Mutating a minibinder against phosphodiesterase subunit delta

The target is the probable cGMP 3',5'-cyclic phosphodiesterase subunit delta: MENRAEEILKGFQVNWICLKDADGGTVFWQGSDDLSLPDIEHQAKVPKNILQCRAVSREFNFSSKEAMEKFRLEQKVLFKGRCLEEWYFDFGFVMADSTNTWQSVMEAAPESQMMPASILNGNIVIETKFFDDDLLITTSKVRLFYV

The starting design is a 72-residue minibinder: GLDFENEEARRKASIYKMEWEGETYSLLQFILYDEDGDEFLVFEMYNDNGFLVRRFVFKGLELVDEEIFPNQ

Backbone model:
Amino acid sequence: MENRAEEILKGFQVNWICLKDADGGTVFWQGSDDLSLPDIEHQAKVPKNILQCRAVSREFNFSSKEAMEKFRLEQKVLFKGRCLEEWYFDFGFVMADSTNTWQSVMEAAPESQMMPASILNGNIVIETKFFDDDLLITTSKVRLFYV
Amino acid sequence: GLDFENEEARRKASIYKMEWEGETYSLLQFILYDEDGDEFLVFEMYNDNGFLVRRFVFKGLELVDEEIFPNQ
């Protein structure tokens, strides 16, 4: 049962996440729950106006006891289980015993592809797979509510 | 030797914040190659004033060099 992925996961935690309008810095959402934890479906309430912004800036703060050679995320946006989008974010090398703030910018899909908040509310699940290179560390799920 | 001033490597660098000994630093992470083609991972730590204060060099997971820049 003790493998490299389990060793990394034991020393890994998400400390906080902050989502901002990339153009003006307005905070849409922030939370300090460890949304990387598996085996539960996390919930997040975000303001409806996040759907109208050009780009979202995400600050992602995490700690890792173990070094990682190529930390990265694969994220799927699932609508009622169907994948609408898939995103890839590469961090790179993580020093052992470090705490890092990782900023990523996510540009919105064209307006013609967006569904209204009333349809999306409670039906979007963000599935995040955490990797060190090709090694899957964990998978987490966050259900979104647009308020 | 490694050319820490390689403009192409630095242009491709990842930038992030890291907490170190209770303080927050900006890190610049980039890759360099030596004369034999061996890959090295370089981290440069910058304080809030934009000054370089420390550089780490890794080969794989092994820290192989560390330089401290005391001009603050």
């Amino acid at each position: 049962m003790e493998n490299r992925a389990e060793e990394i996961l034991k020393g890994f935690q998400v400390n906080w996440i902050c989502l901002k309008d990339a153009d003006g810095g307005t905070v849409f959402w922030q939370g300090s729950d460890d949304l990387s934890l598996p085996d539960i479906e996390h919930q997040a309430k975000v303001p409806k106006n996040i759907l109208q912004c050009r780009a979202v800036s995400r600050e992602f703060n995490f700690s890792s006891k173990e070094a990682m050679e190529k930390f990265r995320l694969e994220q799927k946006v699932l609508f009622k289980g169907r994948c609408l989008e898939e995103w890839y974010f590469d961090f790179g090398f993580v020093m052992a015993d470090s705490t890092n703030t990782w900023q990523s910018v996510m540009e919105a899909a064209p307006e013609s592809q967006m569904m209204p908040a009333s349809i999306l509310n409670g039906n979007i699940v963000i599935e995040t797979k955490f990797f060190d290179d090709d090694l899957l560390i964990t998978t987490s799920k966050v259900r979104l509510f647009y308020v | 030797g490694l050319d820490f001033e390689n403009e192409e490597a630095r242009r491709k660098a990842s930038i992030y914040k890291m907490e170190w000994e209770g303080e927050t630093y900006s890190l610049l992470q980039f890759i360099l190659y030596d004369e034999d083609g061996d890959e090295f991972l370089v981290f440069e730590m910058y304080n809030d004033n934009g000054f370089l204060v420390r550089r780490f060099v890794f080969k794989g997971l092994e820290l192989v060099d560390e330089e401290i820049f005391p001009n603050q």

The site centers on target residues Asp90 to Trp102, two strands joined by a loop bearing Phe93 and Met95, with the loop from Ala67 to Lys70 nearby. The binder's first strand pairs with the backbone of target Thr99 and Thr101. All structures here are modeled, so every effect on binding is a prediction and not a measurement. Each trial mutates the parent, meaning the best binder so far.

What happens with L27K and L61F, given that binder Leu27 grazes target Met95 and binder Leu61 rests against target Glu69 and Phe93? Predicted binding is reduced, and the starting design remains the parent. The variant cannot be placed reliably on the target, so its contacts are unknown. A charge near the methionine or a bulky ring in the loop could be responsible.

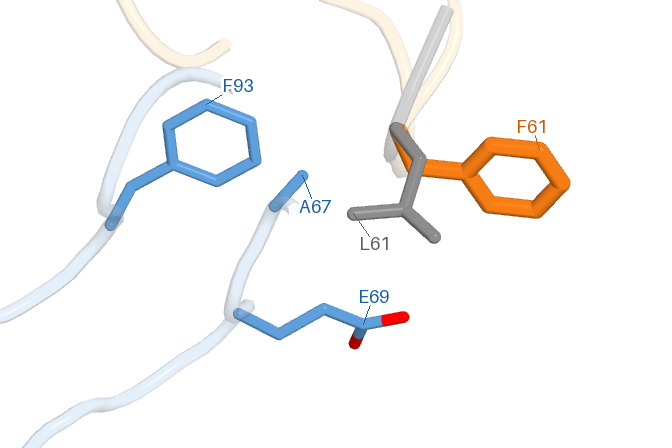
L61F is laid onto the parent's pose, with the old side chain gray, the new one orange, and target Ala67, Glu69 and Phe93 blue. Dashes in these pictures mark polar contacts in a single prediction; some don't hold up in repeat predictions, and the text doesn't count them.

Binder Phe43 touches target Phe93 and Met95, and binder Phe56 touches the same methionine, so what do F43L and F56R do? Predicted binding is greatly improved, and both mutations carry forward. The new side chains keep the old partners. Binder Trp20 now meets target Met95 and Ser98, and binder Met18 reaches target Asn100, although binder Glu19 and Phe58 lose some packing. Replacing the rings may let the sheet settle better, but neither mutation can be credited alone.

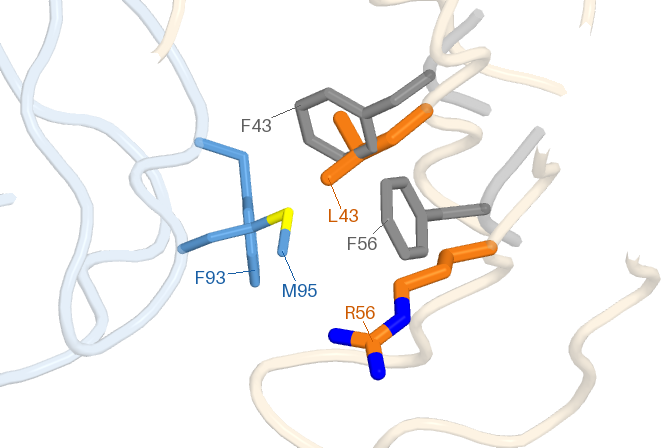
F43L and F56R are shown with target Phe93 and Met95.

How do W20Y and L61Y fare, when binder Trp20 lies against target Met95 and Ser98, and binder Leu61 against target Ala67, Met68, Glu69 and Phe93? They sharply reduce predicted binding and are dropped. No dependable bound arrangement emerges. Tyrosine may cover the methionine less well than the broader tryptophan, or an aromatic ring may fit poorly at position 61, as the first trial also suggests.

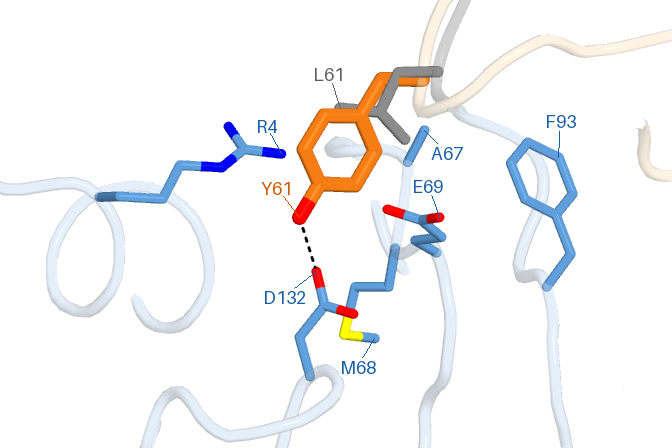
L61Y appears among target Arg4, Ala67, Met68, Glu69, Phe93 and Asp132.

Binder Glu19 pairs its backbone with target Thr99, while binder Leu43 contacts target Phe93 and Met95. What follows from E19T and L43Y? Predicted binding is greatly reduced, so the parent stays. The variant's position on the target is uncertain. Plausibly, tyrosine brings bulk back to position 43 and pushes a hydroxyl into a nonpolar patch, though E19T may contribute.

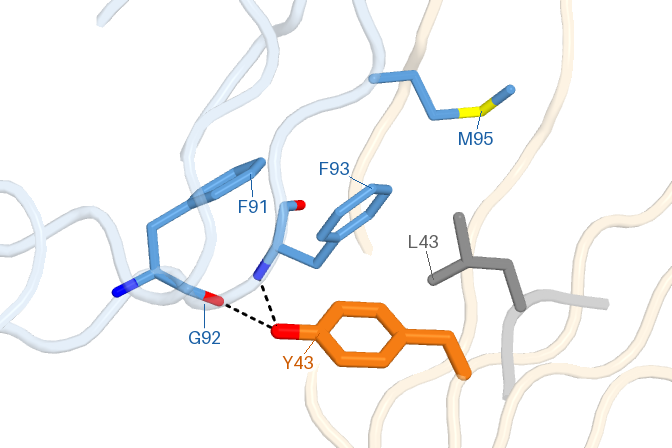
L43Y is drawn beside target Phe91, Gly92, Phe93 and Met95.

What is the effect of E7P, at a helical binder position with no lasting target contact, together with F58Y, whose original ring touches target Phe93? Predicted binding is essentially unchanged, and neither is kept. Binder Pro7 stays out of the interface, and binder Tyr58 still meets target Phe93, which suggests there is room for the added hydroxyl.

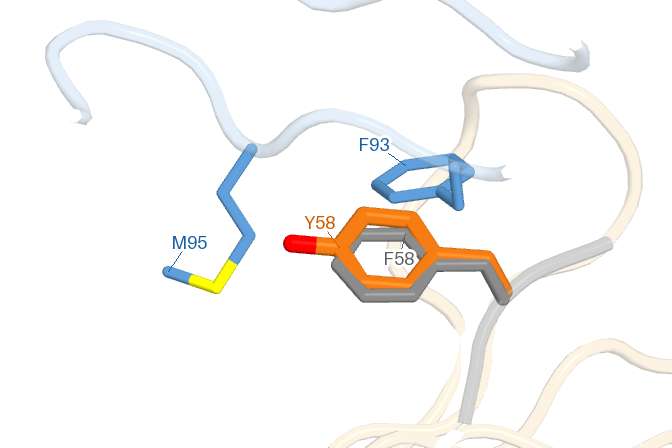
F58Y is shown near target Phe93 and Met95.

Binder Glu19 hydrogen-bonds to target Thr99 through the backbone, and binder Gly60 lightly brushes target Glu69 and Phe93. Where do E19D and G60I lead? They leave predicted binding much reduced, and the parent stands. There is no trustworthy model of the complex to inspect. Glycine permits loop conformations that branched isoleucine resists, so a distorted loop is a reasonable guess.

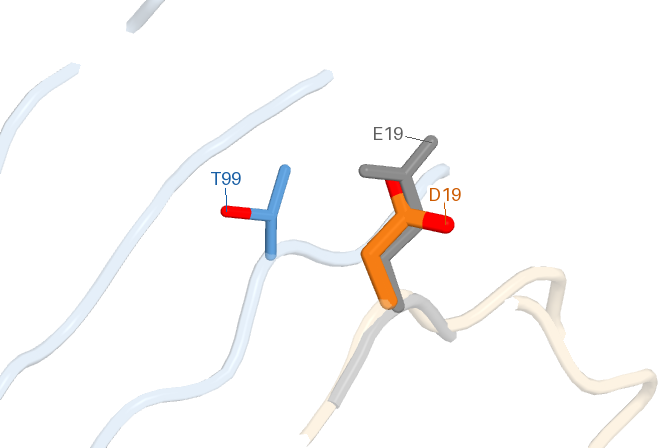
E19D is pictured with target Thr99.

What about K17E and L43V, where binder Lys17 pairs with the backbone of target Thr101 and binder Leu43 sits against target Phe93 and Met95? Predicted binding is strongly reduced, and both are discarded. Binder Glu17 preserves the pairing, but Val43 only skims its partners. Binder Trp20 loses target Ser98 and binder Leu61 loses target Phe93, while binder Met45 gains target Met95. Valine is probably too short here, although the charge reversal could also matter.

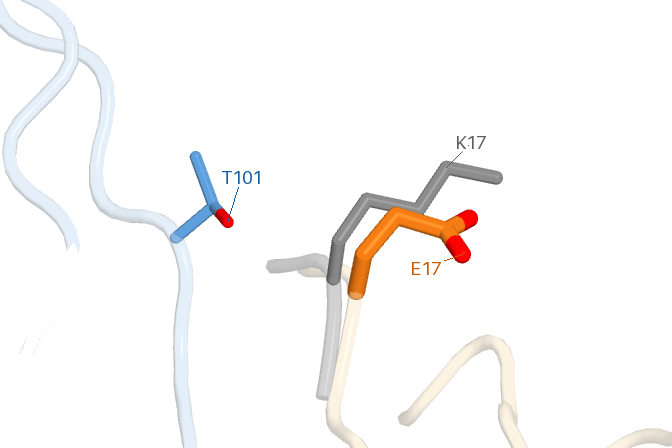
K17E is shown next to target Thr101.

With binder Ser14 just reaching target Phe91, and binder Leu43 against target Phe93 and Met95, what comes of S14Y and L43R? The result is a large reduction in predicted binding, leaving the parent in place. The variant finds no convincing placement. Burying arginine's charge against nonpolar side chains is likely costly, and the tyrosine may add crowding.

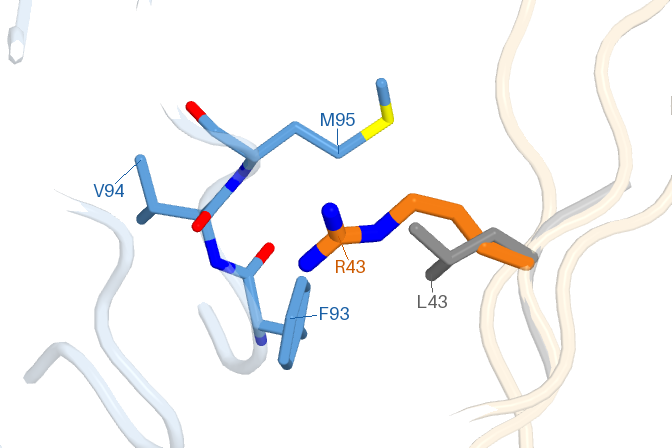
L43R is laid onto the parent's pose beside target Phe93, Val94 and Met95.

Binder Tyr16 leans on target Phe91, and binder Glu19 pairs with target Thr99. How does the design respond to Y16F and E19D? Predicted binding is about unchanged, so the parent is retained. Binder Phe16 touches target Phe91 and Asn100, binder Asp19 keeps the pairing, and binder Trp20 gains a hydrogen bond to the backbone of target Ala96. The hydroxyl seems dispensable, and the tolerance of aspartate points toward G60I as the cause of the earlier loss.

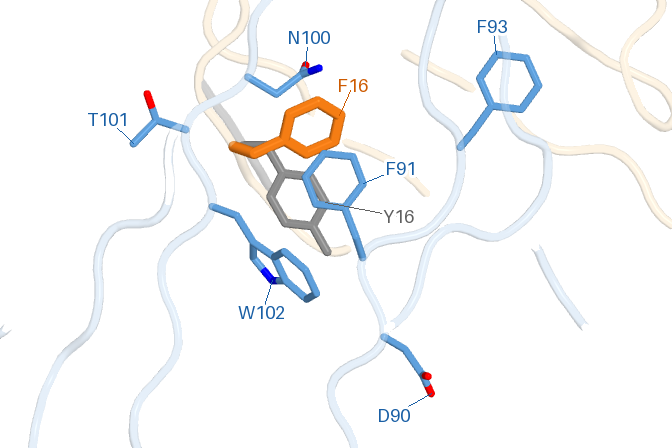
Y16F appears with target Asp90, Phe91, Phe93, Asn100, Thr101 and Trp102.

What do M18S and W20H do, given that both original side chains contact target Met95 and Ser98, and binder Met18 also contacts target Asn100? They reduce predicted binding and are not kept. Binder Ser18 hydrogen-bonds to target Asn100, while binder His20 touches target Met95 and bonds to the backbone of target Ala96. That methionine gains binder Met45 but loses binder Arg56. The new hydrogen bonds apparently fail to repay the lost nonpolar surface.

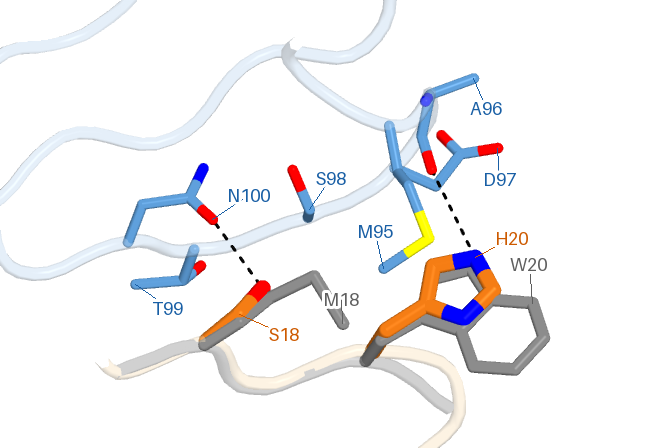
M18S and W20H are shown along target Met95 through Asn100.

Binder Ser14 makes glancing contact with target Phe91, and binder Leu27 now has no consistent target partner. What results from S14T and L27V? Predicted binding is improved, and this variant becomes the parent. Binder Thr14 brushes target Asp90 and Phe91, binder Val27 remains without a partner, and binder Glu39 forms a salt bridge with target Lys70. These contacts do not clearly explain the gain. Threonine and valine both favor strands, so they may steady the sheet.

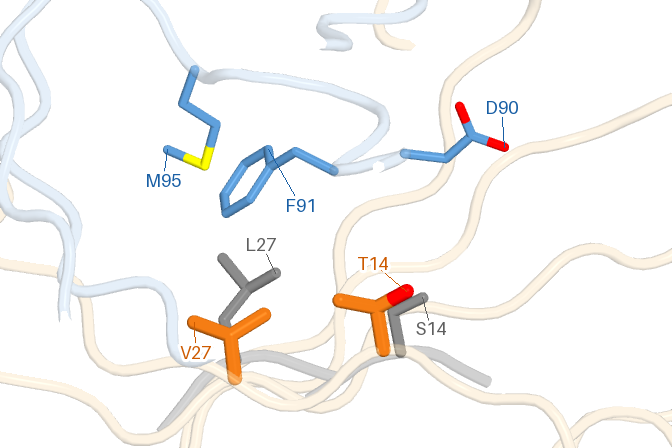
S14T and L27V are drawn with target Asp90, Phe91 and Met95.

How does this parent take F58Y with P70Y, when binder Phe58 touches target Phe93 and binder Pro70 has no stable target contact? Predicted binding is effectively unchanged, and neither carries forward. Binder Tyr58 keeps the same partner and binder Tyr70 gains none, so the interface probably changes little.

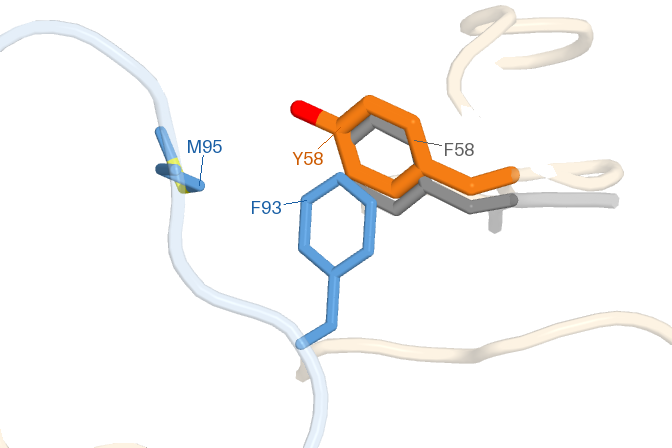
F58Y is seen beside target Phe93 and Met95.

Binder Leu41 and Phe58 both rest on target Phe93, so what happens with L41F and F58V? The pair improves predicted binding and gives the next parent. Binder Phe41 spans target Lys70, Gly92 and Phe93, and binder Val58 keeps its contact. Binder Thr14 also gains a hydrogen bond to the backbone of target Phe91. Redistributing bulk between neighboring strands may give a better fit around target Phe93.

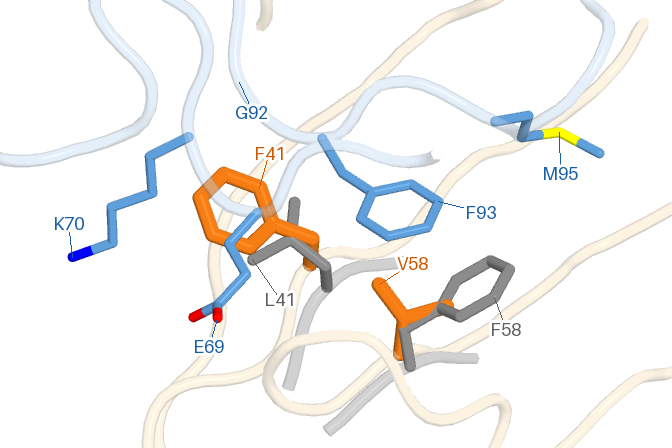
L41F and F58V appear with target Glu69, Lys70, Gly92, Phe93 and Met95.

Binder Glu39 forms the salt bridge to target Lys70, and binder Phe41 covers target Lys70, Gly92 and Phe93. What is the effect of E39Q and F41I? Predicted binding is roughly unchanged, and the parent stays. Yet the salt bridge disappears, binder Ile41 only grazes target Phe93, and binder Thr14 loses its hydrogen bond. The contacts do not account for this result, which cautions against crediting the earlier gains to those particular interactions.

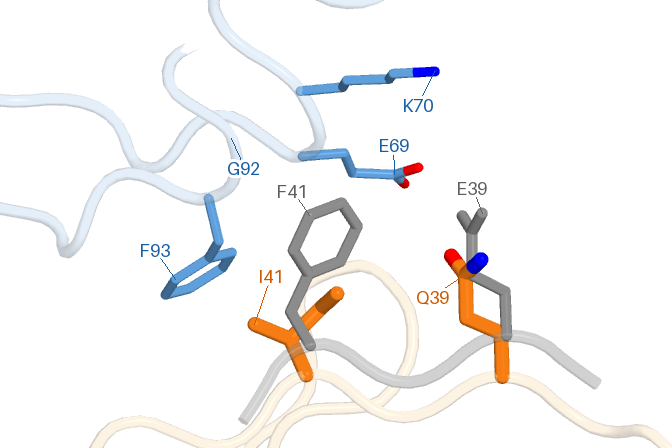
F41I and E39Q are shown with target Glu69, Lys70, Gly92 and Phe93.

What follows from K17F and E19Q, at binder positions whose backbones pair with target Thr101 and Thr99, respectively? They leave predicted binding about unchanged and are not adopted. The pairing persists, and binder Phe17 also lies against target Thr101. Because the main chain makes these hydrogen bonds, the side chains likely have some freedom.

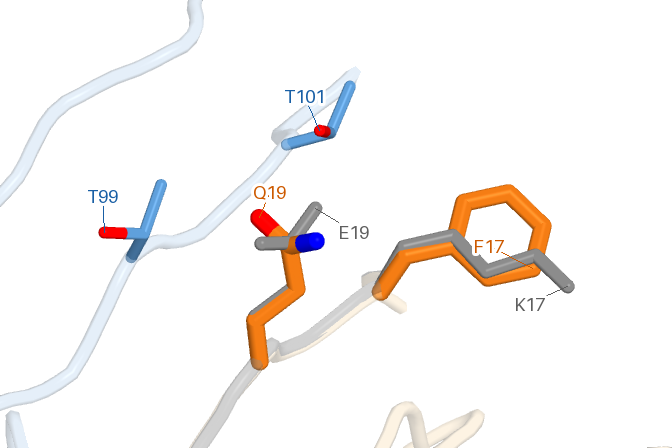
K17F and E19Q are pictured with target Thr99 and Thr101.

How do E5D and V58F fare, when binder Glu5 has no regular target contact and binder Val58 touches target Phe93? Predicted binding is practically unchanged, and the parent is kept. Binder Asp5 stays out of the interface, while binder Phe58 meets target Phe93 and Met95. Since restoring the ring makes little difference, L41F may have mattered more than V58F in their shared gain.

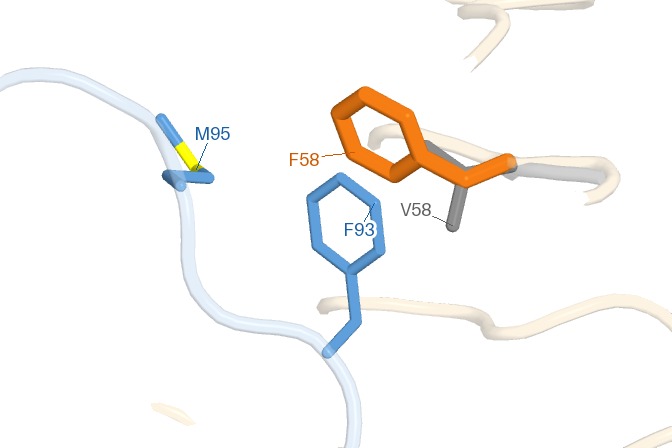
V58F is drawn near target Phe93 and Met95.

The best design overall carries S14T, L27V, L41F, F43L, F56R and F58V, with a confidently modeled interface and predicted binding greatly improved over the start: GLDFENEEARRKATIYKMEWEGETYSVLQFILYDEDGDEFFVLEMYNDNGFLVRRRVVKGLELVDEEIFPNQ

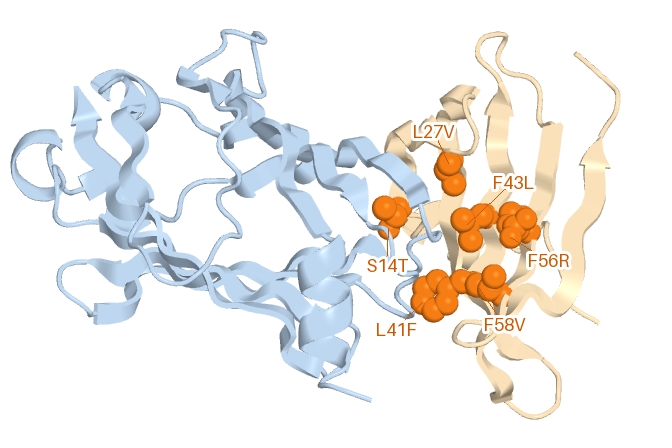
The final complex shows the target in pale blue and the binder in pale orange, with side chains that differ from the start as orange spheres.

The predictions favor a binder that pairs a strand with target Thr99 and Thr101 while covering target Phe91, Phe93 and Met95. Binder positions 17 and 19 supply the backbone pairing and accept several side chains. Beside them, the favored choices are an aromatic ring at 16 for target Phe91, and large, mostly nonpolar residues such as Met18 and Trp20 for target Met95. At the center, the predictions prefer binder Leu43 together with Arg56, whose long side chain can lie along that methionine. Binder Gln29 hydrogen-bonds to the backbone of target Phe93, and binder Leu61 covers target Ala67 to Glu69.

Binder positions 41 and 58 accept hydrophobic side chains of more than one shape, the strand-forming pair Thr14 and Val27 is favored, and the salt bridge to target Lys70 appears optional. The changes to avoid, each seen only alongside another mutation, are tyrosine, valine or arginine at 43, aromatic rings at 61, isoleucine at 60, lysine at 27, and smaller, more polar residues at 18 and 20. Tyrosine at 14, glutamate at 17 and threonine at 19 remain in doubt, because each was tried only when binder Leu43 was also replaced.